Target, the bacterial propanediol utilization protein PduA: MGNAIGFVETRGLTAAIEAADAMVKAANVRIIEYRVVGSGLVNITVQGDVAAVKAAVDAGVAAAQKVGEIVSFNVIPRPHEEMLKVIPVI

Starting binder, a nanobody (VHH): EVQLVESGGGLVQPGRSLTLSCAASGFTDGILFMGWYRQAPGKQRELVAAIARGGTEYADSVKGRFTISRDNAKNSIYLQMNSLRPEDTALYYCAALRLFEKDLTMYWGQGTQVTVSS

Backbone model:
Amino acid sequence: MGNAIGFVETRGLTAAIEAADAMVKAANVRIIEYRVVGSGLVNITVQGDVAAVKAAVDAGVAAAQKVGEIVSFNVIPRPHEEMLKVIPVI
Amino acid sequence: EVQLVESGGGLVQPGRSLTLSCAASGFTDGILFMGWYRQAPGKQRELVAAIARGGTEYADSVKGRFTISRDNAKNSIYLQMNSLRPEDTALYYCAALRLFEKDLTMYWGQGTQVTVSS
């Protein structure tokens, strides 16, 4: 598993679910965070090789835009090690 | 397999309270969020409240009246419904989004009826 990180932030859970589904199906990435941020915002963060993360974010944005609003998205190819300590807790 | 069992629905007068419960069994790992949806006759199913890492989300129509909470030890969520109104009448579904390997699946309970009427 690579160390690149990508995220997609949506308004509302419906768009977030579509983004997450598309992201994990499009490339070899894993979800490391699925967080309700507040005020209707949801953040999905994935980790993997930089190419996989880029593909996943592209797919997630495309899927989420069909059903809702994308607030932000990005890919961090070489995240600082403190960022890699993000652990999903459900 | 994941099973969601709701309880706590019923008939109540306007202004009263109910607590809904939902217990998840089967696969407890990989649940990204749990929540409550409702569907009134002739209307689309809508999100009522959800709980996930980082916080909770509520539909505007229930903010300040409903509270979702989670008991991680029992893998259960609850919906405290205060100041109930006739428009809250609906079939309430517990839902959970699970990630297993690369499959995202939404699981649904059978629903519990809440009726708010004089």

The site spans a target helix bearing Leu13, Ile17, Ala20, Asp21 and Val24, and neighbouring strands bearing Ile31, Tyr34, Arg35 and Val36. Numbering is sequential along each chain and follows no antibody scheme. All structures and binding outcomes here are computed, not measured. Each design is compared with the parent sequence, the best one up to that point.

## Design 1: R53N+L104R

The R53N+L104R mutant is predicted to bind less avidly than the parent sequence. In the parent, CDR2 Arg53 forms a salt bridge with target Glu33 and hydrogen bonds to the backbone of target Val36 and Ile87, while CDR3 Leu104 rests on target Ala20 and Asp21. The mutant cannot be placed reliably, and either mutation could be responsible.

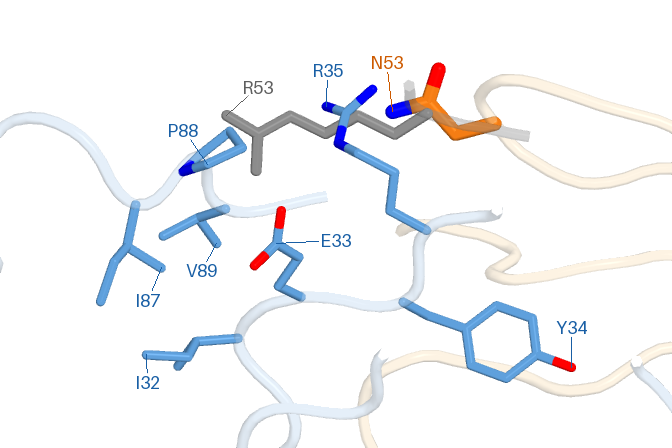
R53N near target Glu33, Arg35 and Ile87, with the old side chain gray, the new one orange and target residues blue. Here and below, any dashes link polar atoms that lie close in one sampled model; the description keeps to bonds found in a majority of the models.

## Design 2: A52M+K102I

In terms of predicted binding, A52M+K102I is neither a gain nor a loss. Binder Ala52 only grazes the target, whereas methionine reaches target Leu13, Tyr34, Arg35, Val36 and Val42. Meanwhile, replacing binder Lys102 removes hydrogen bonds to the backbone of target Val24 and Ala27. The effects may cancel, or both may be small. Neither mutation is kept.

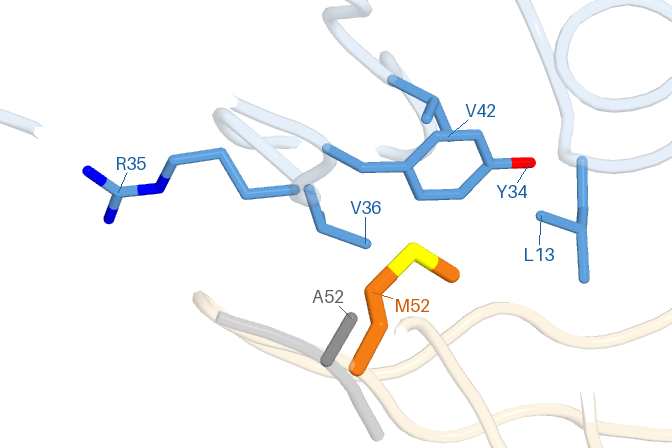
A52M among target Leu13, Tyr34, Arg35, Val36 and Val42.

## Design 3: L32N+E57Q

If L32N+E57Q is introduced, the computed verdict is impaired binding. In the parent, CDR1 Leu32 lies against target Tyr34, and CDR2 Glu57 brushes target Val36 and Gly40. A polar asparagine may cover the aromatic ring poorly, but the mutations are not separated and the resulting complex is uncertain.

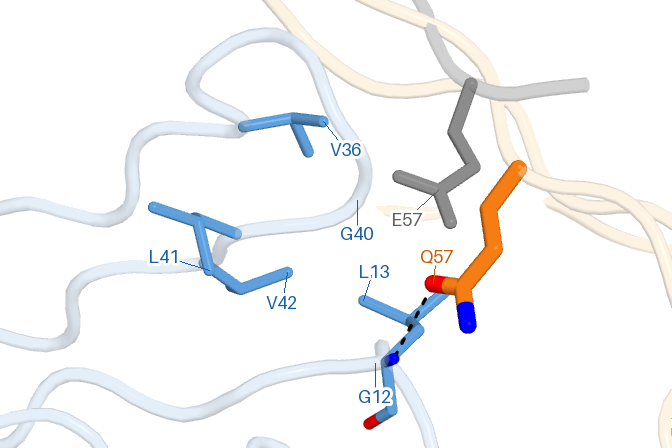
E57Q near target Gly12, Leu13, Val36 and Gly40.

## Design 4: F33M+L104P

The F33M+L104P variant, modelled with the target, seems a weaker binder and has no dependable placement. It gives up the binder Phe33 ring that covers target Leu13, Ile17 and Tyr34, along with the leucine facing target Ala20 and Asp21. Lost packing or a proline-constrained CDR3 could each explain this.

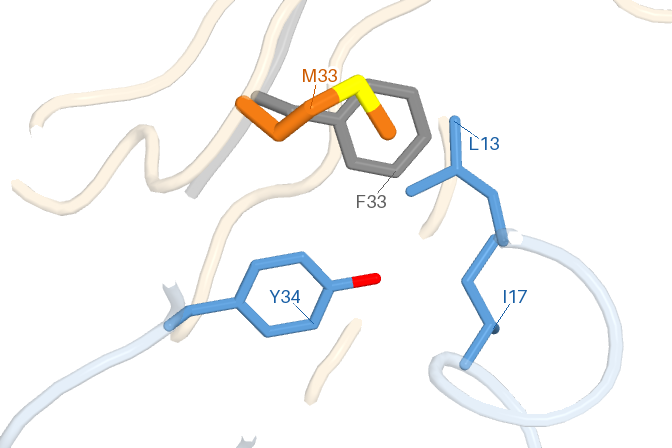
F33M beside target Leu13, Ile17 and Tyr34.

## Design 5: L32T+G54R

Carrying L32T+G54R, the nanobody is expected to bind worse than the parent sequence. Threonine shortens the side chain facing target Tyr34, and arginine adds bulk and positive charge where binder Gly54 skims target Arg35 and Val36. Either could hurt, and the model is too uncertain to show new contacts.

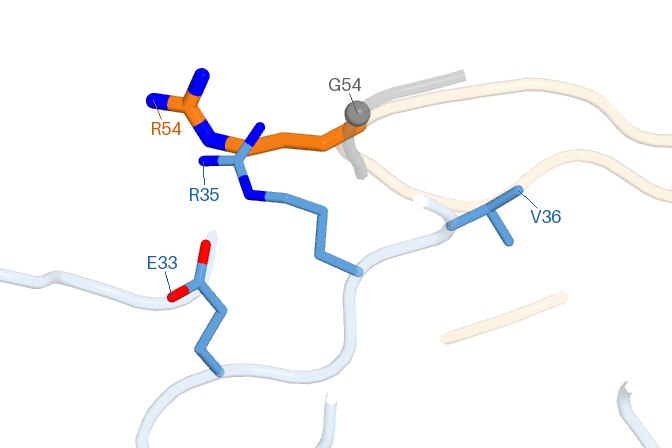
G54R laid onto the earlier design's pose, near target Glu33, Arg35 and Val36.

## Design 6: F33Y+G54D

The F33Y+G54D mutant is predicted to bind less avidly, with no well-defined complex. Tyrosine brings a hydroxyl to the largely nonpolar patch around target Leu13 and Ile17. Aspartate at binder position 54 could in principle pair with target Arg35, but no net benefit appears.

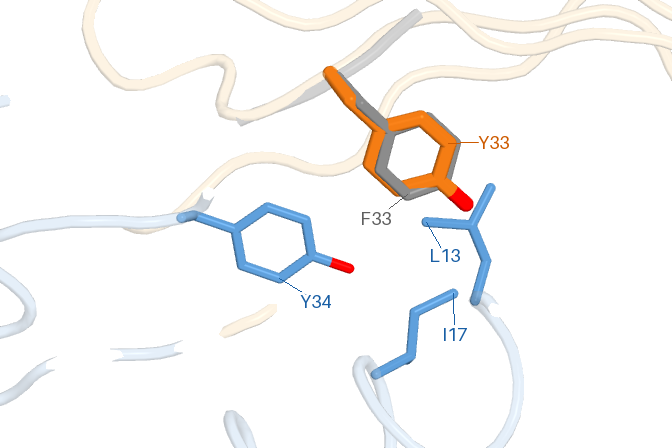
F33Y beside target Leu13, Ile17 and Tyr34.

## Design 7: A52S+G54N

For predicted binding, A52S+G54N is a step backward. Both small CDR2 residues lightly touch the target strand around Val36 in the parent, and their polar replacements leave the binder without a reliable position. This stretch may need glycine's size or flexibility, though the pair cannot establish that. The starting sequence remains the parent.

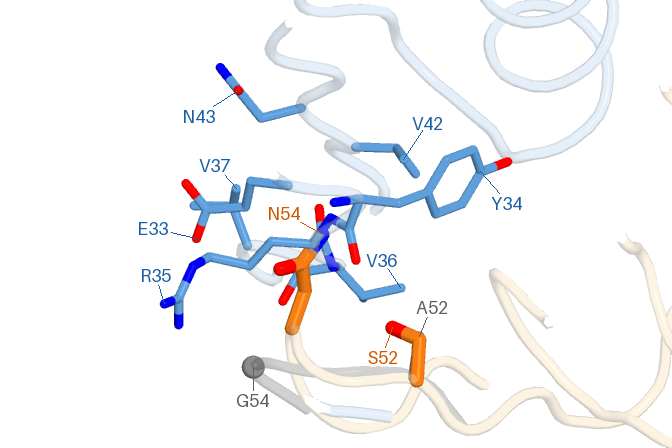
A52S+G54N laid onto the earlier design's pose, along target Tyr34, Arg35 and Val36.

## Design 8: D29S+L99Y

If D29S+L99Y is introduced, the computed verdict is a large improvement in binding. CDR3 Leu99 simply packs against target Ile31. Tyrosine keeps that contact, extends to target Arg30 and hydrogen bonds to the Ile31 backbone. Binder position 29 makes no lasting contact before or after, so the tyrosine is the likelier contributor, although it is not tested alone.

Elsewhere, binder Ile31 and Arg70 lose their packing with target Ile90, and binder Lys102 loses its bond to target Ala27. Both mutations are carried forward in the new parent sequence.

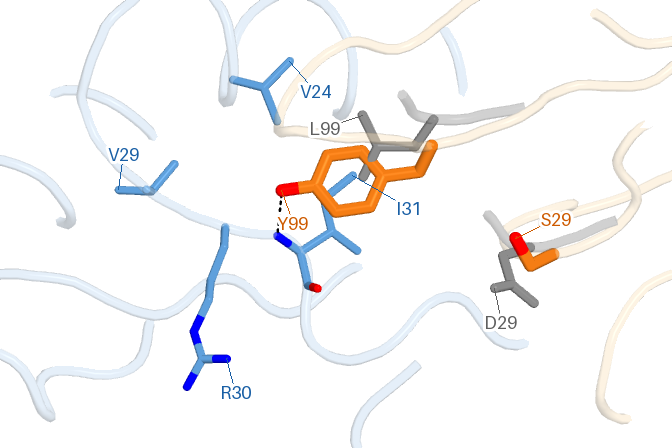
D29S+L99Y, with target Val24, Val29, Arg30 and Ile31.

## Design 9: A52F

Modelled in the complex, the A52F variant appears a much weaker binder. Alanine scarcely reaches target Val36, while phenylalanine presses against target Tyr34, Arg35, Val36 and Val42. These added contacts do not explain the drop. A rigid ring may fit less easily than the flexible methionine tolerated in design 2.

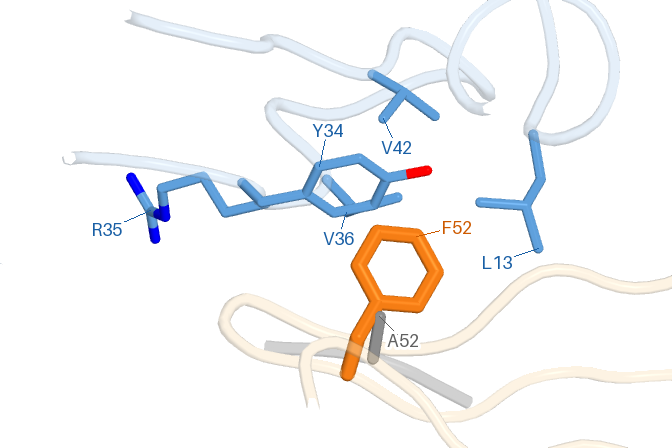
A52F among target Tyr34, Arg35, Val36 and Val42.

## Design 10: K102R

Carrying K102R, the nanobody is expected to bind like the parent sequence. Binder Lys102 now hydrogen bonds to target Asn28, and arginine does the same. The two long, positively charged donors seem interchangeable here, and lysine stays.

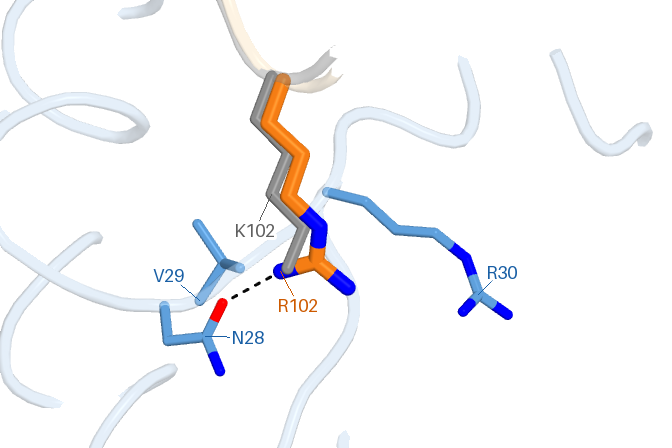
K102R near target Asn28, Val29 and Arg30.

## Design 11: Y99L+F100V

The Y99L+F100V mutant is predicted to bind far less avidly. Leucine still touches target Ile31 but loses the backbone hydrogen bond and the packing with target Arg30. Binder Lys102 shifts from target Asn28 back to the backbone of Val24 and Ala27. Binder position 100 has no persistent contact either way, and Ser29 is still present, which again points to Tyr99 without excluding an effect of F100V on loop shape.

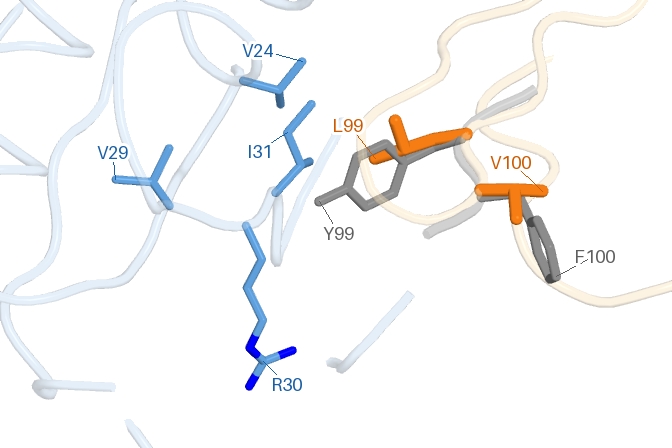
Y99L+F100V, with target Val24, Arg30 and Ile31.

## Design 12: L104Y

In terms of predicted binding, L104Y is an improvement over the parent sequence. Binder Leu104 lies against target Ala20, Asp21, Val24 and Ile31. Tyrosine preserves this packing and adds hydrogen bonds to target Tyr34 and the backbone of target Ile17. A ring tipped with a hydroxyl appears to suit this nonpolar surface with polar partners nearby. L104Y joins D29S+L99Y in the parent sequence.

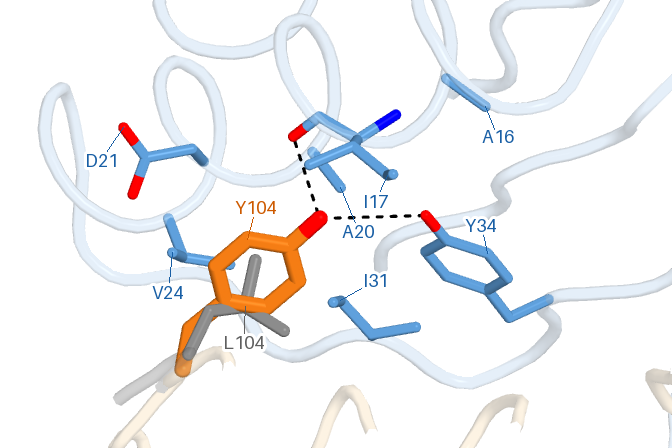
L104Y among target Ile17, Ala20, Asp21, Val24, Ile31 and Tyr34.

## Design 13: T56I

If T56I is introduced, the computed verdict for binding is essentially no change. Binder Thr56 has only a glancing contact with target Val36, and isoleucine makes no consistent one. The position looks peripheral, and the mutation is not kept.

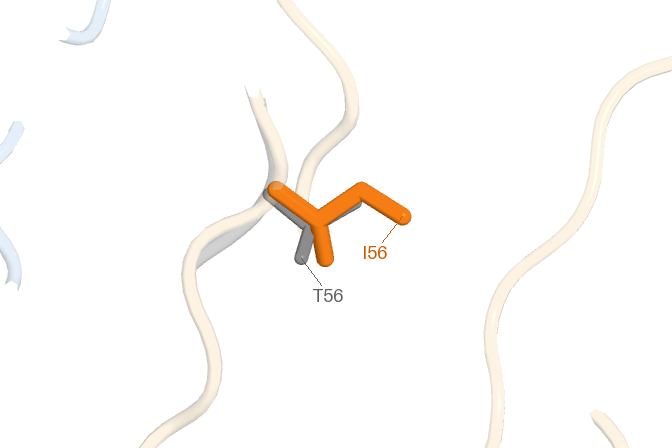
T56I, with no target residue close enough to be drawn.

## Design 14: Y104K

The modelled Y104K variant seems a far weaker binder and has no trustworthy placement. Lysine removes the ring that covers target Ala20, Val24 and Ile31, and would bring a charge onto that nonpolar surface. Any attraction to nearby target Asp21 apparently cannot replace tyrosine's packing and hydrogen bonds.

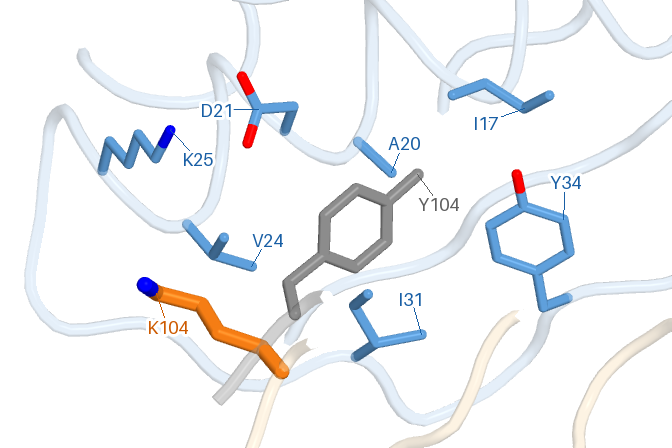
Y104K laid onto the earlier design's pose, near target Ala20, Asp21, Val24 and Tyr34.

## Design 15: G54L

Carrying G54L, the nanobody is expected to bind much worse, and its position on the target becomes uncertain. Here binder Gly54, which skims target Arg35 and Val36, is changed alone. A side chain may crowd that strand or disturb the adjacent backbone hydrogen bond between binder Arg53 and target Val36. This would also fit the earlier losses involving arginine, aspartate and asparagine.

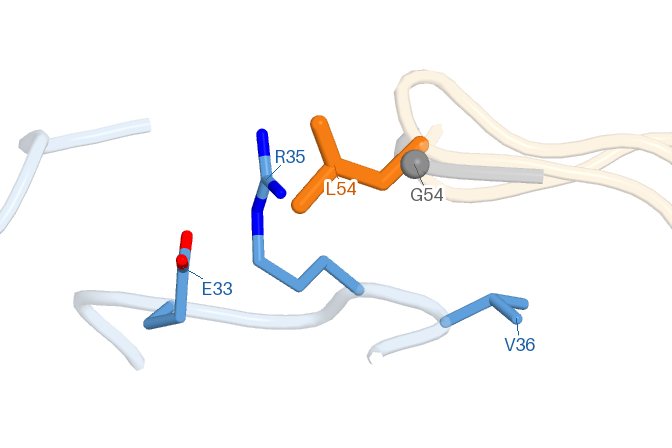
G54L laid onto the earlier design's pose, near target Glu33, Arg35 and Val36.

## Design 16: G54R+Y99H

The G54R+Y99H mutant is predicted to bind far less avidly and yields no reliable complex. Arginine replaces the glycine next to target Arg35, while histidine may be too short to reproduce tyrosine's bond to the backbone of target Ile31. Losing the glycine could suffice, so histidine's share is unknown.

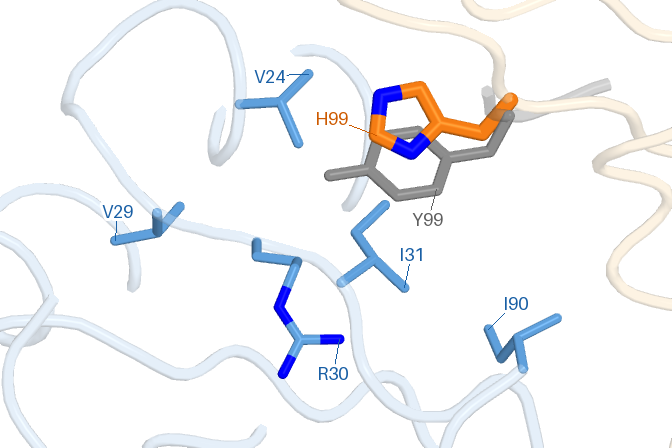
Y99H near target Val24, Arg30 and Ile31.

## Design 17: Y99F+Y104H

For predicted binding, Y99F+Y104H is a large step backward. Phenylalanine lacks a hydroxyl to offer the backbone of target Ile31, and histidine changes the size and polarity of the ring linking target Ile17 and Tyr34. The new contacts cannot be assigned. Aromatic rings alone seem insufficient, though either mutation could dominate.

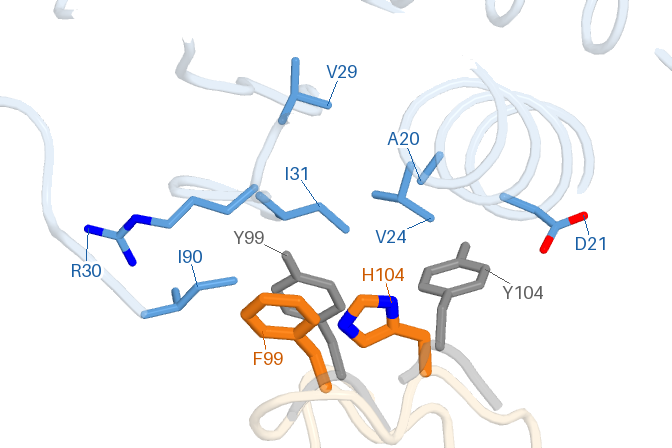
Y99F+Y104H laid onto the earlier design's pose, near target Ala20, Asp21, Val24 and Ile31.

## Design 18: R53K+E57D

If R53K+E57D is introduced, the computed verdict is severely impaired binding. In the current parent, binder Arg53 packs against target Arg35 and Pro88, despite sharing Arg35's charge. Binder Glu57 lies on target Gly12 and Leu13 and hydrogen bonds to the Leu13 backbone. Both charges are preserved, yet no convincing complex forms, suggesting that reach or shape matters at one or both positions.

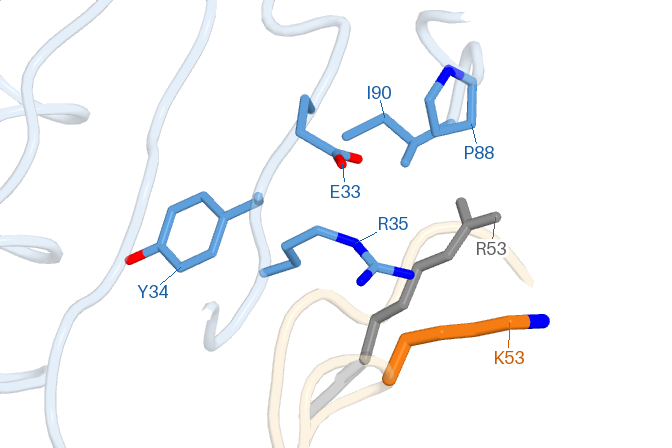
R53K laid onto the earlier design's pose, near target Glu33, Arg35 and Pro88.

## Design 19: Y99P

Modelled with the target, the Y99P variant appears a far weaker binder, with no settled placement. Proline is unlikely to match tyrosine's packing and hydrogen bond at target Ile31, and its constrained backbone may also reshape CDR3. The parent sequence is retained.

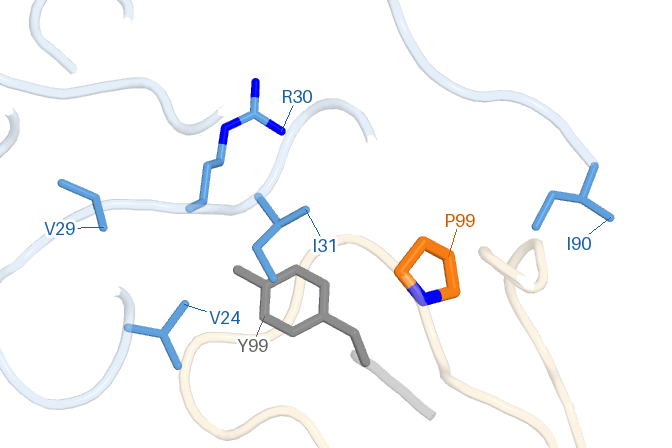
Y99P near target Val24, Arg30 and Ile31.

## Final sequence

The best design is D29S+L99Y+L104Y, predicted to bind far better than the starting nanobody through a confidently modelled interface.

Sequence: EVQLVESGGGLVQPGRSLTLSCAASGFTSGILFMGWYRQAPGKQRELVAAIARGGTEYADSVKGRFTISRDNAKNSIYLQMNSLRPEDTALYYCAALRYFEKDYTMYWGQGTQVTVSS

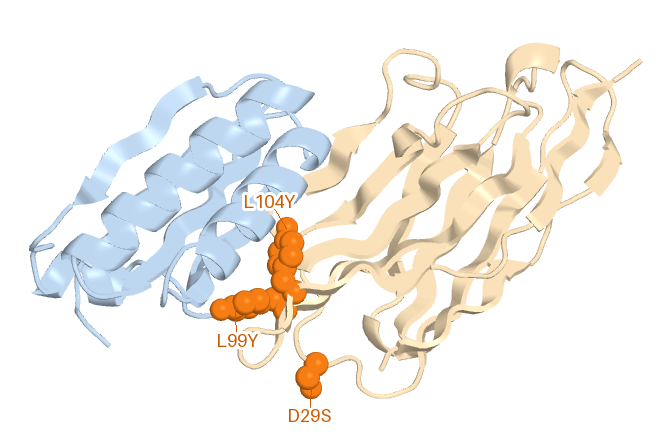
The whole final complex, with the target pale blue, the binder pale orange and side chains that differ from the start as orange spheres.

## What the predictions favor

Against PduA, the predictions favor side chains that keep nonpolar packing while adding hydrogen bonds, especially to the target backbone. Tyrosine does this at binder position 99, against target Ile31, and at position 104, between the target helix and Tyr34. Binder position 102 accepts lysine or arginine as a donor to target Asn28.

Hydrophobic binder residues support these contacts: Leu32 and Leu97 on target Tyr34, and Phe33, Leu47 and Met106 over the patch formed by target Leu13 and Ile17. Their individual contributions are untested. In CDR2, the favored arrangement keeps Arg53 and Gly54 along the target strand and Glu57 within reach of the backbone of target Leu13.

The models argue against replacing binder Gly54, and against phenylalanine at 52, proline at 99 or lysine at 104. Conservative paired swaps at 53 and 57, or at 99 and 104, also fare poorly. Neither extra contact nor a complementary charge is enough by itself to improve predicted binding.